Tuning a nanobody against a deaminase domain protein

The target is a CMP/dCMP-type deaminase domain-containing protein, or possibly one domain of it. The binding site spans its N-terminal tail, the helix that follows, and strands near the C-terminus.

Target sequence: MAHELTTDEQQLISYAEKAIIRFNTIRQNHGGIDTLYSFILSDSGKIYDGACFEPSIQQATICGERHAIANLILQESYSARIRSILVADPVPSVQNVSTTPCGTCRHIIHQFSTPEATVLCMQYMRQGTTWVFPRIDTYLIKDLYPYPYTPNEHLWD

Starting nanobody (VHH): EVQLVESGGGVVQPGRSLRLSCAASGFPISSYYMHWVRQAPGKGLEWIGNIFLAGSALYNPSLKSLVTISRDDSTNTLYLQMNSLRAEDTAIYYCARASYTTDDGRMIQYLASWGKGTLVTVSS

Co-folded model of the target and the binder:
């Protein structure tokens, strides 16, 4: 059954496309143009940016989702809620399946959202001096993380 | 109501350029992925390209050097610039708005809203 993207999702997509073009235009001369980005639309209506940070010690890697959630919490509080989150994965060519958040990120997204929060998984790729966004796949967080770990009910004392 | 009205078609000589317009109403074109598609006589549909929400465009590789897609958000109008026209570019040209459907929690883009098209004839 077909349905339209919501106004919030359209806003988030437009913001993400503009942000990716801006960030990658600045960064392309510094060797960091294949970045996995994340963008959170909060219930407050504000949008928070995140980018994957991959240091030389892989255990210190910060996913773009966790980066964006940290910004959300810093600016709003632990009571903040995710309305929609967009994950933008750089690809060399259009893929039949978009990258979805990893298990850790699914948990953290779920923790700060309702089950109906949307997860937009965008592919982006370079075309000349700009970027194109050939595919978006949309999920509900409850469908990506249907049986969440609930640590308050499963405390390992 | 969603409406898409193409214009700017007509008879044009080979080697010339032509700009087609698509006037959109009922929605802001900056909020949807917009596409150009053409159909030559007796042939199937051929995708020309699309414009993204931020305004960059992706083209059919076989047409990439011959076409440019742009839009003017203040007039809610989509454009197709075609250069070095050839007889094989004779076709009905359509603009279309993407819609989305969800299948098993995955969103799939398809072209749900189409204009009636504008005929371009490349002829000496």
């Amino acid at each position: 059954m077909a349905h339209e993207l919501t106004t919030d999702e359209q806003q988030l997509i437009s913001y993400a496309e503009k942000a990716i073009i801006r960030f990658n235009t600045i960064r392309q001369n510094h060797g960091g143009i294949d970045t996995l980005y994340s963008f959170i639309l909060s219930d407050s209506g504000k949008i928070y940016d995140g980018a994957c940070f991959e240091p030389s010690i892989q255990q210190a890697t910060i996913c773009g989702e966790r980066h964006a959630i940290a910004n959300l919490i810093l600016q709003e509080s632990y009571s903040a809620r995710i309305r929609s989150i967009l994950v933008a994965d750089p690809v060399p060519s259009v893929q039949n399946v978009s990258t979805t958040p990893c298990g850790t990120c699914r948990h953290i997204i779920h923790q700060f959202s309702t089950p109906e929060a949307t997860v937009l998984c965008m592919q982006y790729m370079r075309q000349g001096t700009t970027w194109v966004f050939p595919r978006i796949d949309t999920y509900l967080i409850k469908d990506l993380y249907p049986y969440p770990y609930t640590p308050n009910e499963h405390l390992w004392d | 109501e969603v409406q898409l009205v193409e214009s700017g078609g007509g008879v044009v000589q080979p080697g010339r350029s032509l700009r087609l317009s698509c006037a959109a109403s009922g929605f802001p074109i900056s909020s949807y992925y917009m596409h150009w598609v053409r159909q030559a006589p007796g042939k199937g549909l051929e995708w020309i390209g699309n414009i993204f929400l931020a305004g960059s465009a992706l083209y059919n590789p076989s047409l990439k050097s011959l076409v440019t897609i742009s839009r003017d958000d203040s007039t809610n109008t989509l454009y197709l610039q075609m250069n070095s026209l050839r007889a094989e570019d004779t076709a009905i040209y359509y603009c279309a708005r993407a819609s989305y459907t969800t299948d098993d929690g995955r969103m799939i883009q398809y072209l749900a809203s189409w204009g009636k098209g504008t005929l371009v004839t490349v002829s000496s």

All structures and outcomes here are computed predictions, and no binding has been measured. Numbering is sequential along each chain, not by an antibody scheme. Each step mutates the binder and is compared with the running best, initially the starting design.

Step 1. What happens on changing alanine 54 to lysine and leucine 58 to histidine in CDR2?

Result: Predicted affinity decreases sharply. Ala54 nestles against target Glu17 and Lys18, and Leu58 against target Val132, but the variant cannot be placed reliably. Crowding, repulsion from Lys18 or lost hydrophobic contact could each contribute.

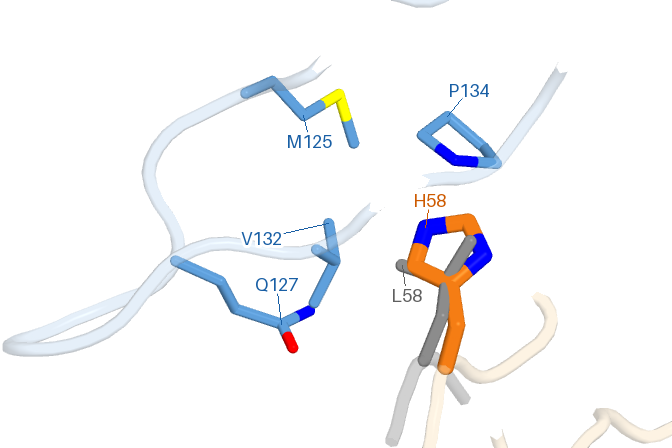
Leucine 58 to histidine near target Val132 and Pro134, with the old side chain gray, the new orange and target residues blue. Throughout, dashed lines are the polar contacts of just the one model drawn; some don't hold up in repeat predictions, and the text doesn't count them.

Step 2. What about tyrosine 100 to leucine with aspartate 103 to alanine in CDR3?

Result: Predicted affinity increases greatly, and both mutations are carried forward. Leu100 still rests on target Leu5, but its backbone hydrogen bond moves from target His3 to Leu5. Ala103 grazes target Met1 and Ala2, where aspartate had no stable contact. The loop may fit the tail better, though neither mutation can be credited alone.

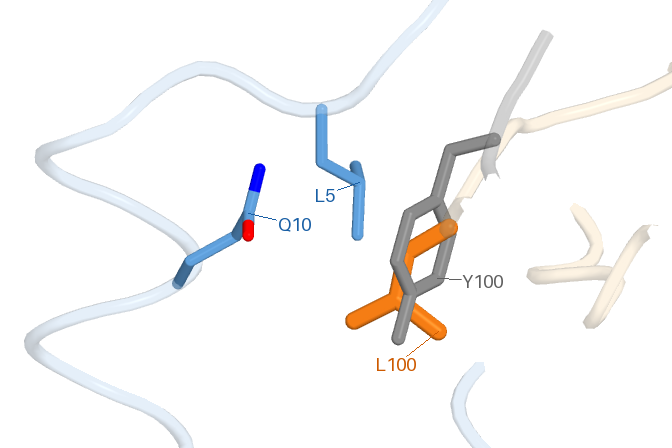
Tyrosine 100 to leucine, superimposed beside target Leu5 and Gln10.

Step 3. How does phenylalanine 52 to leucine fare in CDR2?

Result: It is expected to hurt badly. The ring of Phe52 lies against target Val132, Phe133 and Pro134, and with leucine no convincing complex emerges. A smaller hydrophobic side chain probably covers this patch too poorly.

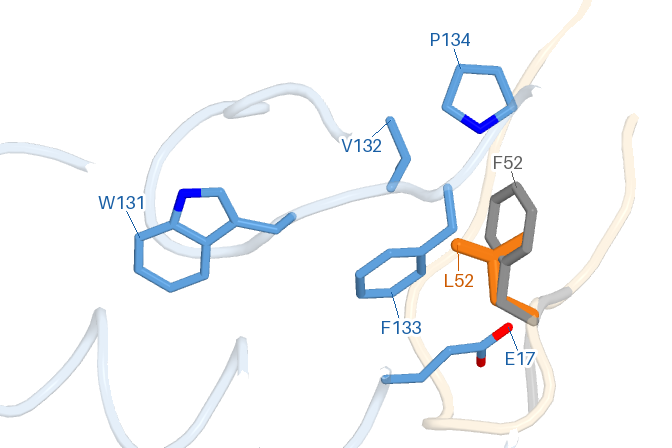
Phenylalanine 52 to leucine, superimposed beside target Val132, Phe133 and Pro134.

Step 4. What follows from tyrosine 33 to histidine in CDR1 with phenylalanine 52 to tryptophan?

Result: Predicted affinity decreases steeply. Tyr33 touches and hydrogen-bonds to target Glu17, while Phe52 covers the target's Val132 patch. The variant's placement is uncertain. Tryptophan may be too bulky, but histidine could also be responsible.

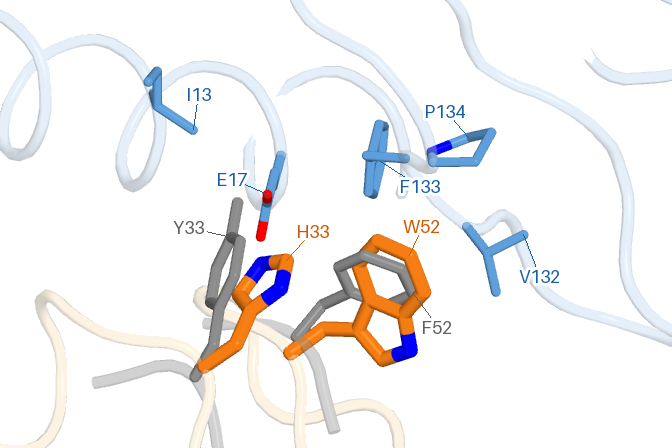
Tyrosine 33 to histidine and phenylalanine 52 to tryptophan near target Glu17 and Phe133.

Step 5. What does alanine 57 to isoleucine do in CDR2?

Result: Predicted affinity decreases. Both residues hydrogen-bond to target Gln127 through their backbone, and the larger side chain adds no contact. The contacts leave the loss unexplained.

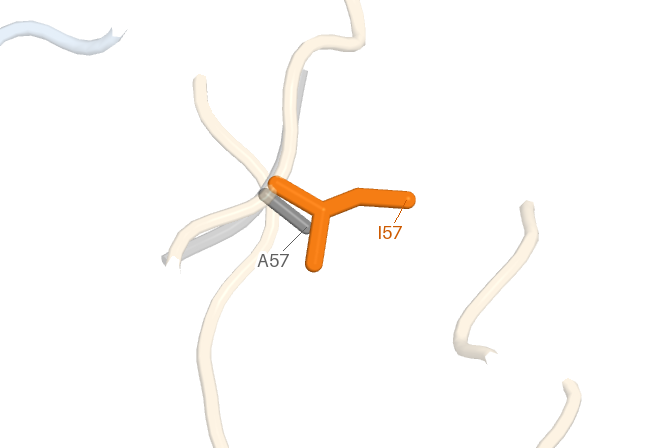
Alanine 57 to isoleucine, with no target residue near enough to draw.

Step 6. How about phenylalanine 52 to isoleucine?

Result: Predicted affinity decreases greatly. The ring's contacts with target Val132 through Pro134 give way to an unreliable model. Together with the leucine variant, this suggests that shape matters here as well as hydrophobicity.

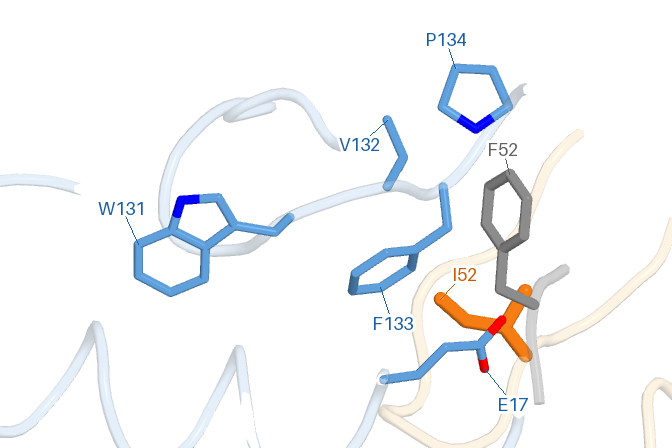
Phenylalanine 52 to isoleucine near target Val132, Phe133 and Pro134.

Step 7. What comes of threonine 102 to histidine with arginine 106 to aspartate in CDR3?

Result: The pair is expected to hurt severely. Thr102 hydrogen-bonds to target His3 and touches target Leu5 and Thr138, while Arg106 leans on target Arg135 despite their like charges. Aspartate might seem a better partner, yet it finds no lasting contact. The binder shifts, His102 meets Arg135 instead, and binder Gly105 loses its backbone bond to Thr138.

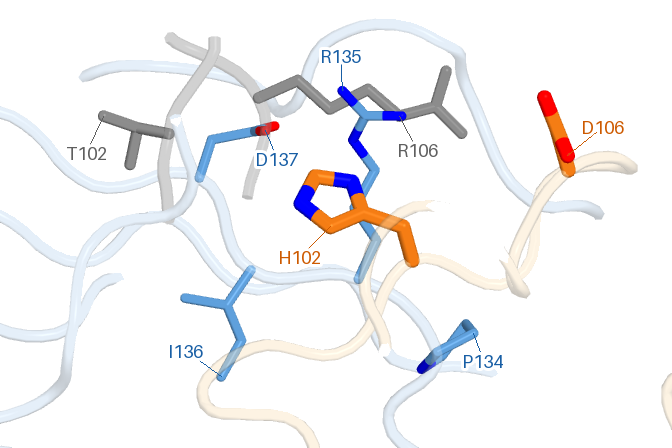
Threonine 102 to histidine and arginine 106 to aspartate, superimposed near target Arg135 and Asp137.

Step 8. What about alanine 54 to tyrosine with alanine 103 to phenylalanine?

Result: There is a large decrease in predicted affinity. Ala54 sits against the target helix and Ala103 skims the tail; with two rings in their place, no dependable arrangement appears. Both variants that enlarge position 54 fare poorly, suggesting limited room, though neither isolates it.

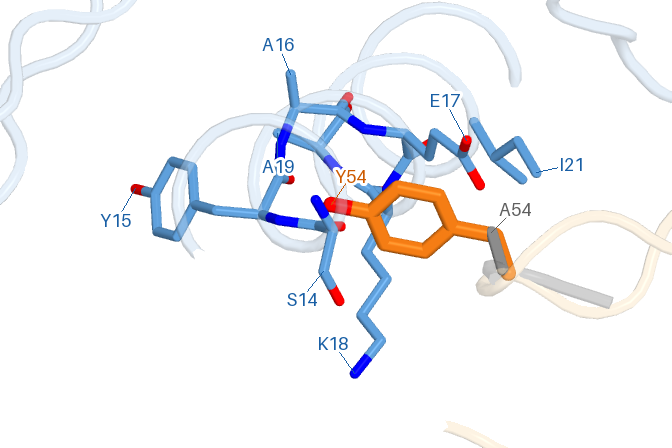
Alanine 54 to tyrosine, superimposed near target Glu17, Lys18 and Ile21.

Step 9. How do threonine 101 to alanine and threonine 102 to glutamate fare in CDR3?

Result: Predicted affinity is essentially unchanged, and the running best stays. Ala101 only brushes the tail where threonine lay against target His3 and Glu4. Glu102 keeps the hydrogen bonds to His3 and contact with target Thr138, which may explain the tolerance.

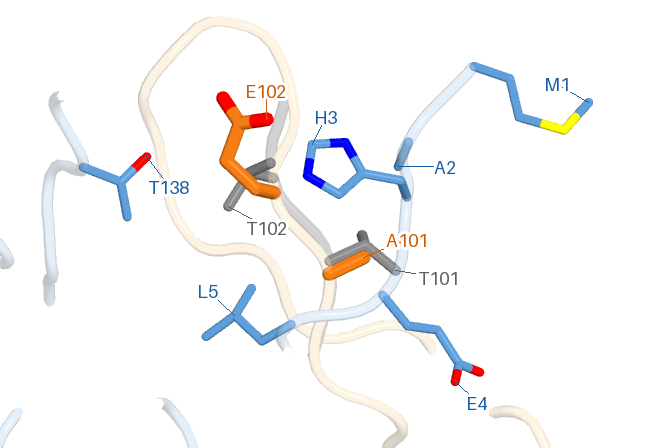
Threonine 101 to alanine and threonine 102 to glutamate near target His3, Glu4 and Thr138.

Step 10. What does threonine 101 to isoleucine do?

Result: Predicted affinity increases, making this the running best. Ile101 meets target His3 and Glu4 just as threonine did, while binder Thr102 loses a hydrogen bond to His3 and contact with target Thr138. Extra nonpolar surface may help, but the contacts offer no clear explanation.

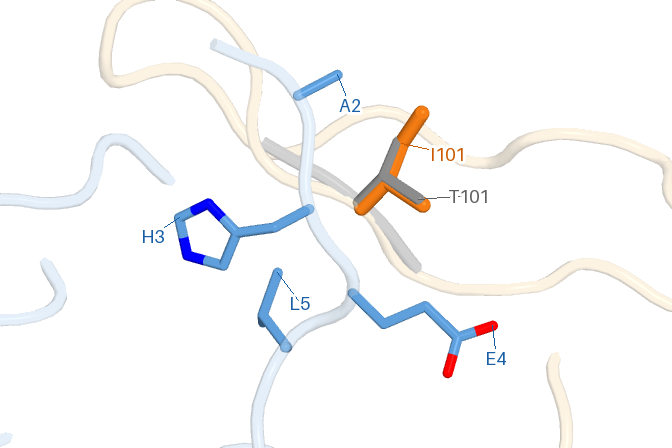
Threonine 101 to isoleucine beside target His3 and Glu4.

Step 11. What is the effect of leucine 100 to lysine?

Result: It is expected to hurt greatly. Position 100 loses its packing and backbone bond with target Leu5 and moves to target Ala2 and His3. As the binder shifts, its Thr102 and Gly105 also lose their backbone bonds to the target. A charged side chain probably suits the Leu5 surface poorly.

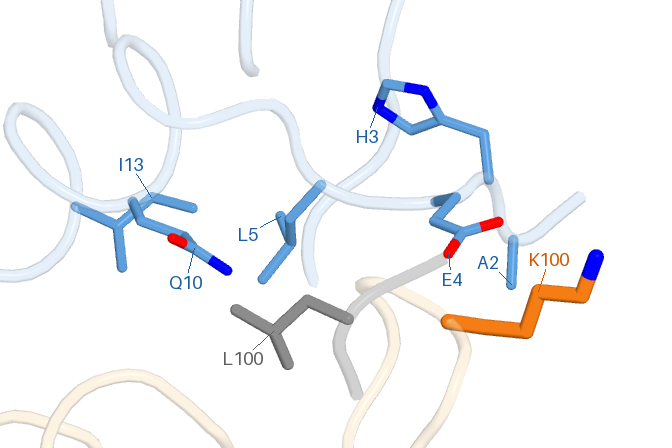
Leucine 100 to lysine near target Ala2, His3 and Leu5.

Step 12. What follows from isoleucine 101 to threonine with methionine 107 to glutamate in CDR3?

Result: Predicted affinity decreases sharply. Met107 lies against target Leu5 and Ile136 and pairs with the latter's backbone. Glu107 instead forms a salt bridge with target Arg135 in a shifted complex, and Thr101 leaves the tail. The loss outweighs the gain of step 10, suggesting that the salt bridge cannot replace methionine's hydrophobic contacts.

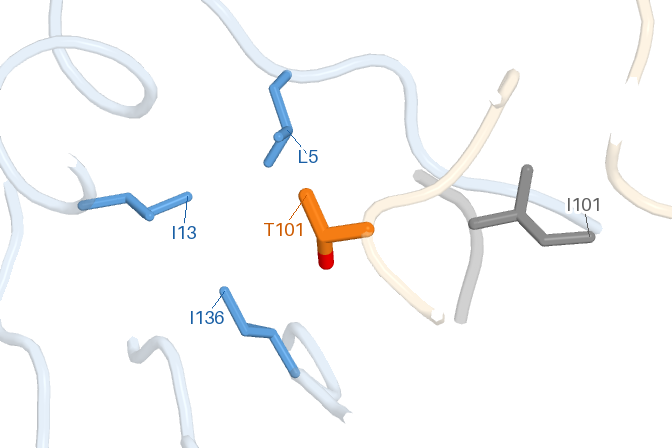
Isoleucine 101 to threonine, superimposed near target Leu5, Ile13 and Ile136.

Step 13. How about leucine 100 to proline with arginine 106 to histidine?

Result: These mutations are expected to hurt badly. Pro100 keeps leucine's contacts with target Leu5, and His106 trades packing against target Arg135 for hydrogen bonds to it and to target Asp137. Those contacts do not explain the loss, although proline might strain the loop.

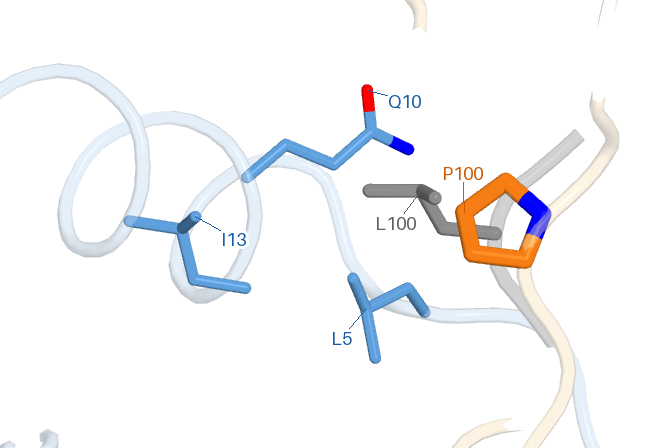
Leucine 100 to proline near target Leu5, Gln10 and Ile13.

Step 14. What comes of serine 56 to aspartate in CDR2 with glutamine 109 to histidine in CDR3?

Result: Predicted affinity decreases steeply. Ser56 hydrogen-bonds to the backbone of target Trp131, Gln109 has no consistent partner, and the variant lacks a trustworthy placement. Aspartate cannot donate a hydrogen bond as serine can, a plausible cause that this pair does not isolate.

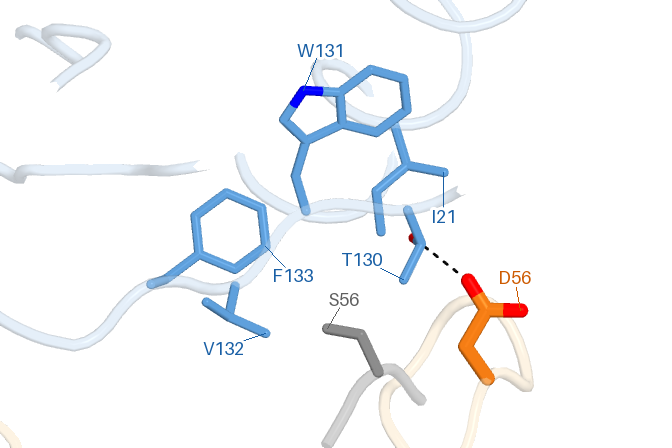
Serine 56 to aspartate near target Trp131 and Val132.

Step 15. What does tyrosine 33 to histidine do alone?

Result: Predicted affinity decreases greatly. His33 retains the hydrogen bond to target Glu17 but no longer packs against it, and binder Phe52 exchanges contact with target Pro134 for Glu17. Tyrosine's larger ring seems to matter beyond its hydrogen bond.

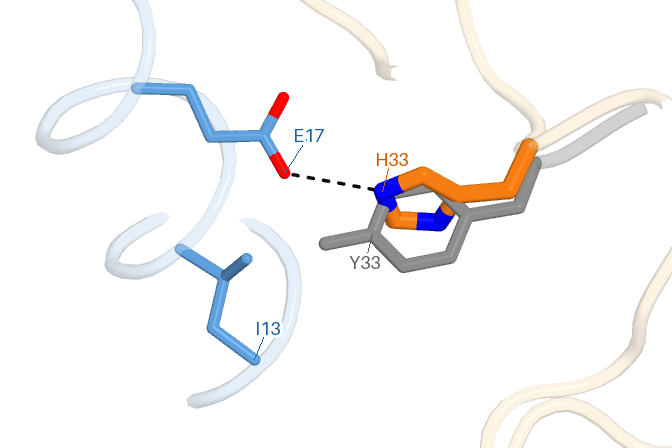
Tyrosine 33 to histidine beside target Ile13 and Glu17.

Step 16. How do leucine 53 to phenylalanine in CDR2 and glycine 105 to serine in CDR3 fare?

Result: The pair is expected to help and is carried forward. Phe53 keeps leucine's contacts with target Ser14 and Glu17 and also reaches target Ile13. Ser105 preserves the backbone pairing with target Thr138, adds a side-chain hydrogen bond to that backbone, and touches target Tyr139. Either mutation, or both, could supply the gain.

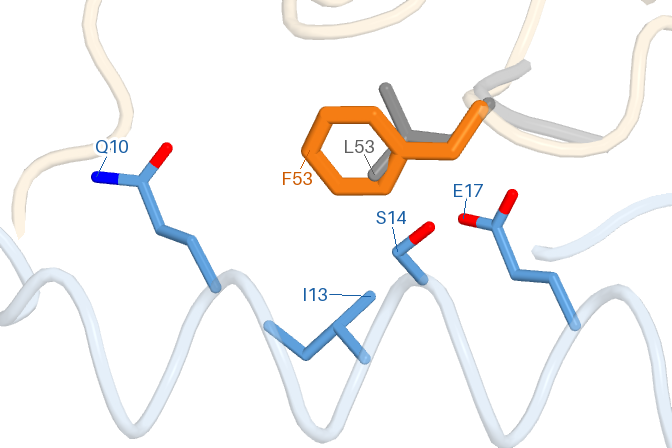
Leucine 53 to phenylalanine near target Ile13, Ser14 and Glu17.

The best design overall comes from step 16, with predicted affinity far above the start. It carries tyrosine 100 to leucine, aspartate 103 to alanine, threonine 101 to isoleucine, leucine 53 to phenylalanine and glycine 105 to serine.

Final sequence: EVQLVESGGGVVQPGRSLRLSCAASGFPISSYYMHWVRQAPGKGLEWIGNIFFAGSALYNPSLKSLVTISRDDSTNTLYLQMNSLRAEDTAIYYCARASLITADSRMIQYLASWGKGTLVTVSS

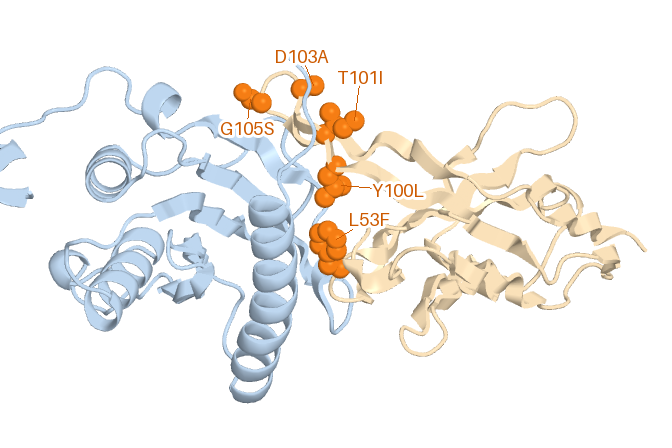
The final complex, with the target pale blue, the binder pale orange and side chains that differ from the start as orange spheres.

Against the target helix around Glu17, the predictions favor a binder with tyrosine at 33, a hydrophobic residue such as phenylalanine at 53, and probably a small residue at 54. Along target Gln127 to Pro134, they favor phenylalanine at 52 and alanine at 57, with less direct support for serine at 56 and leucine at 58.

In CDR3, they favor nonpolar Leu100, Ile101 and Met107, small residues at 103 and 105, and backbone pairing with target His3, Leu5, Ile136 and Thr138. They argue against replacing the binder's rings at 33 and 52, placing charge at 100 or 107, and pursuing charge complementarity with target Arg135 at the expense of packing and backbone hydrogen bonds.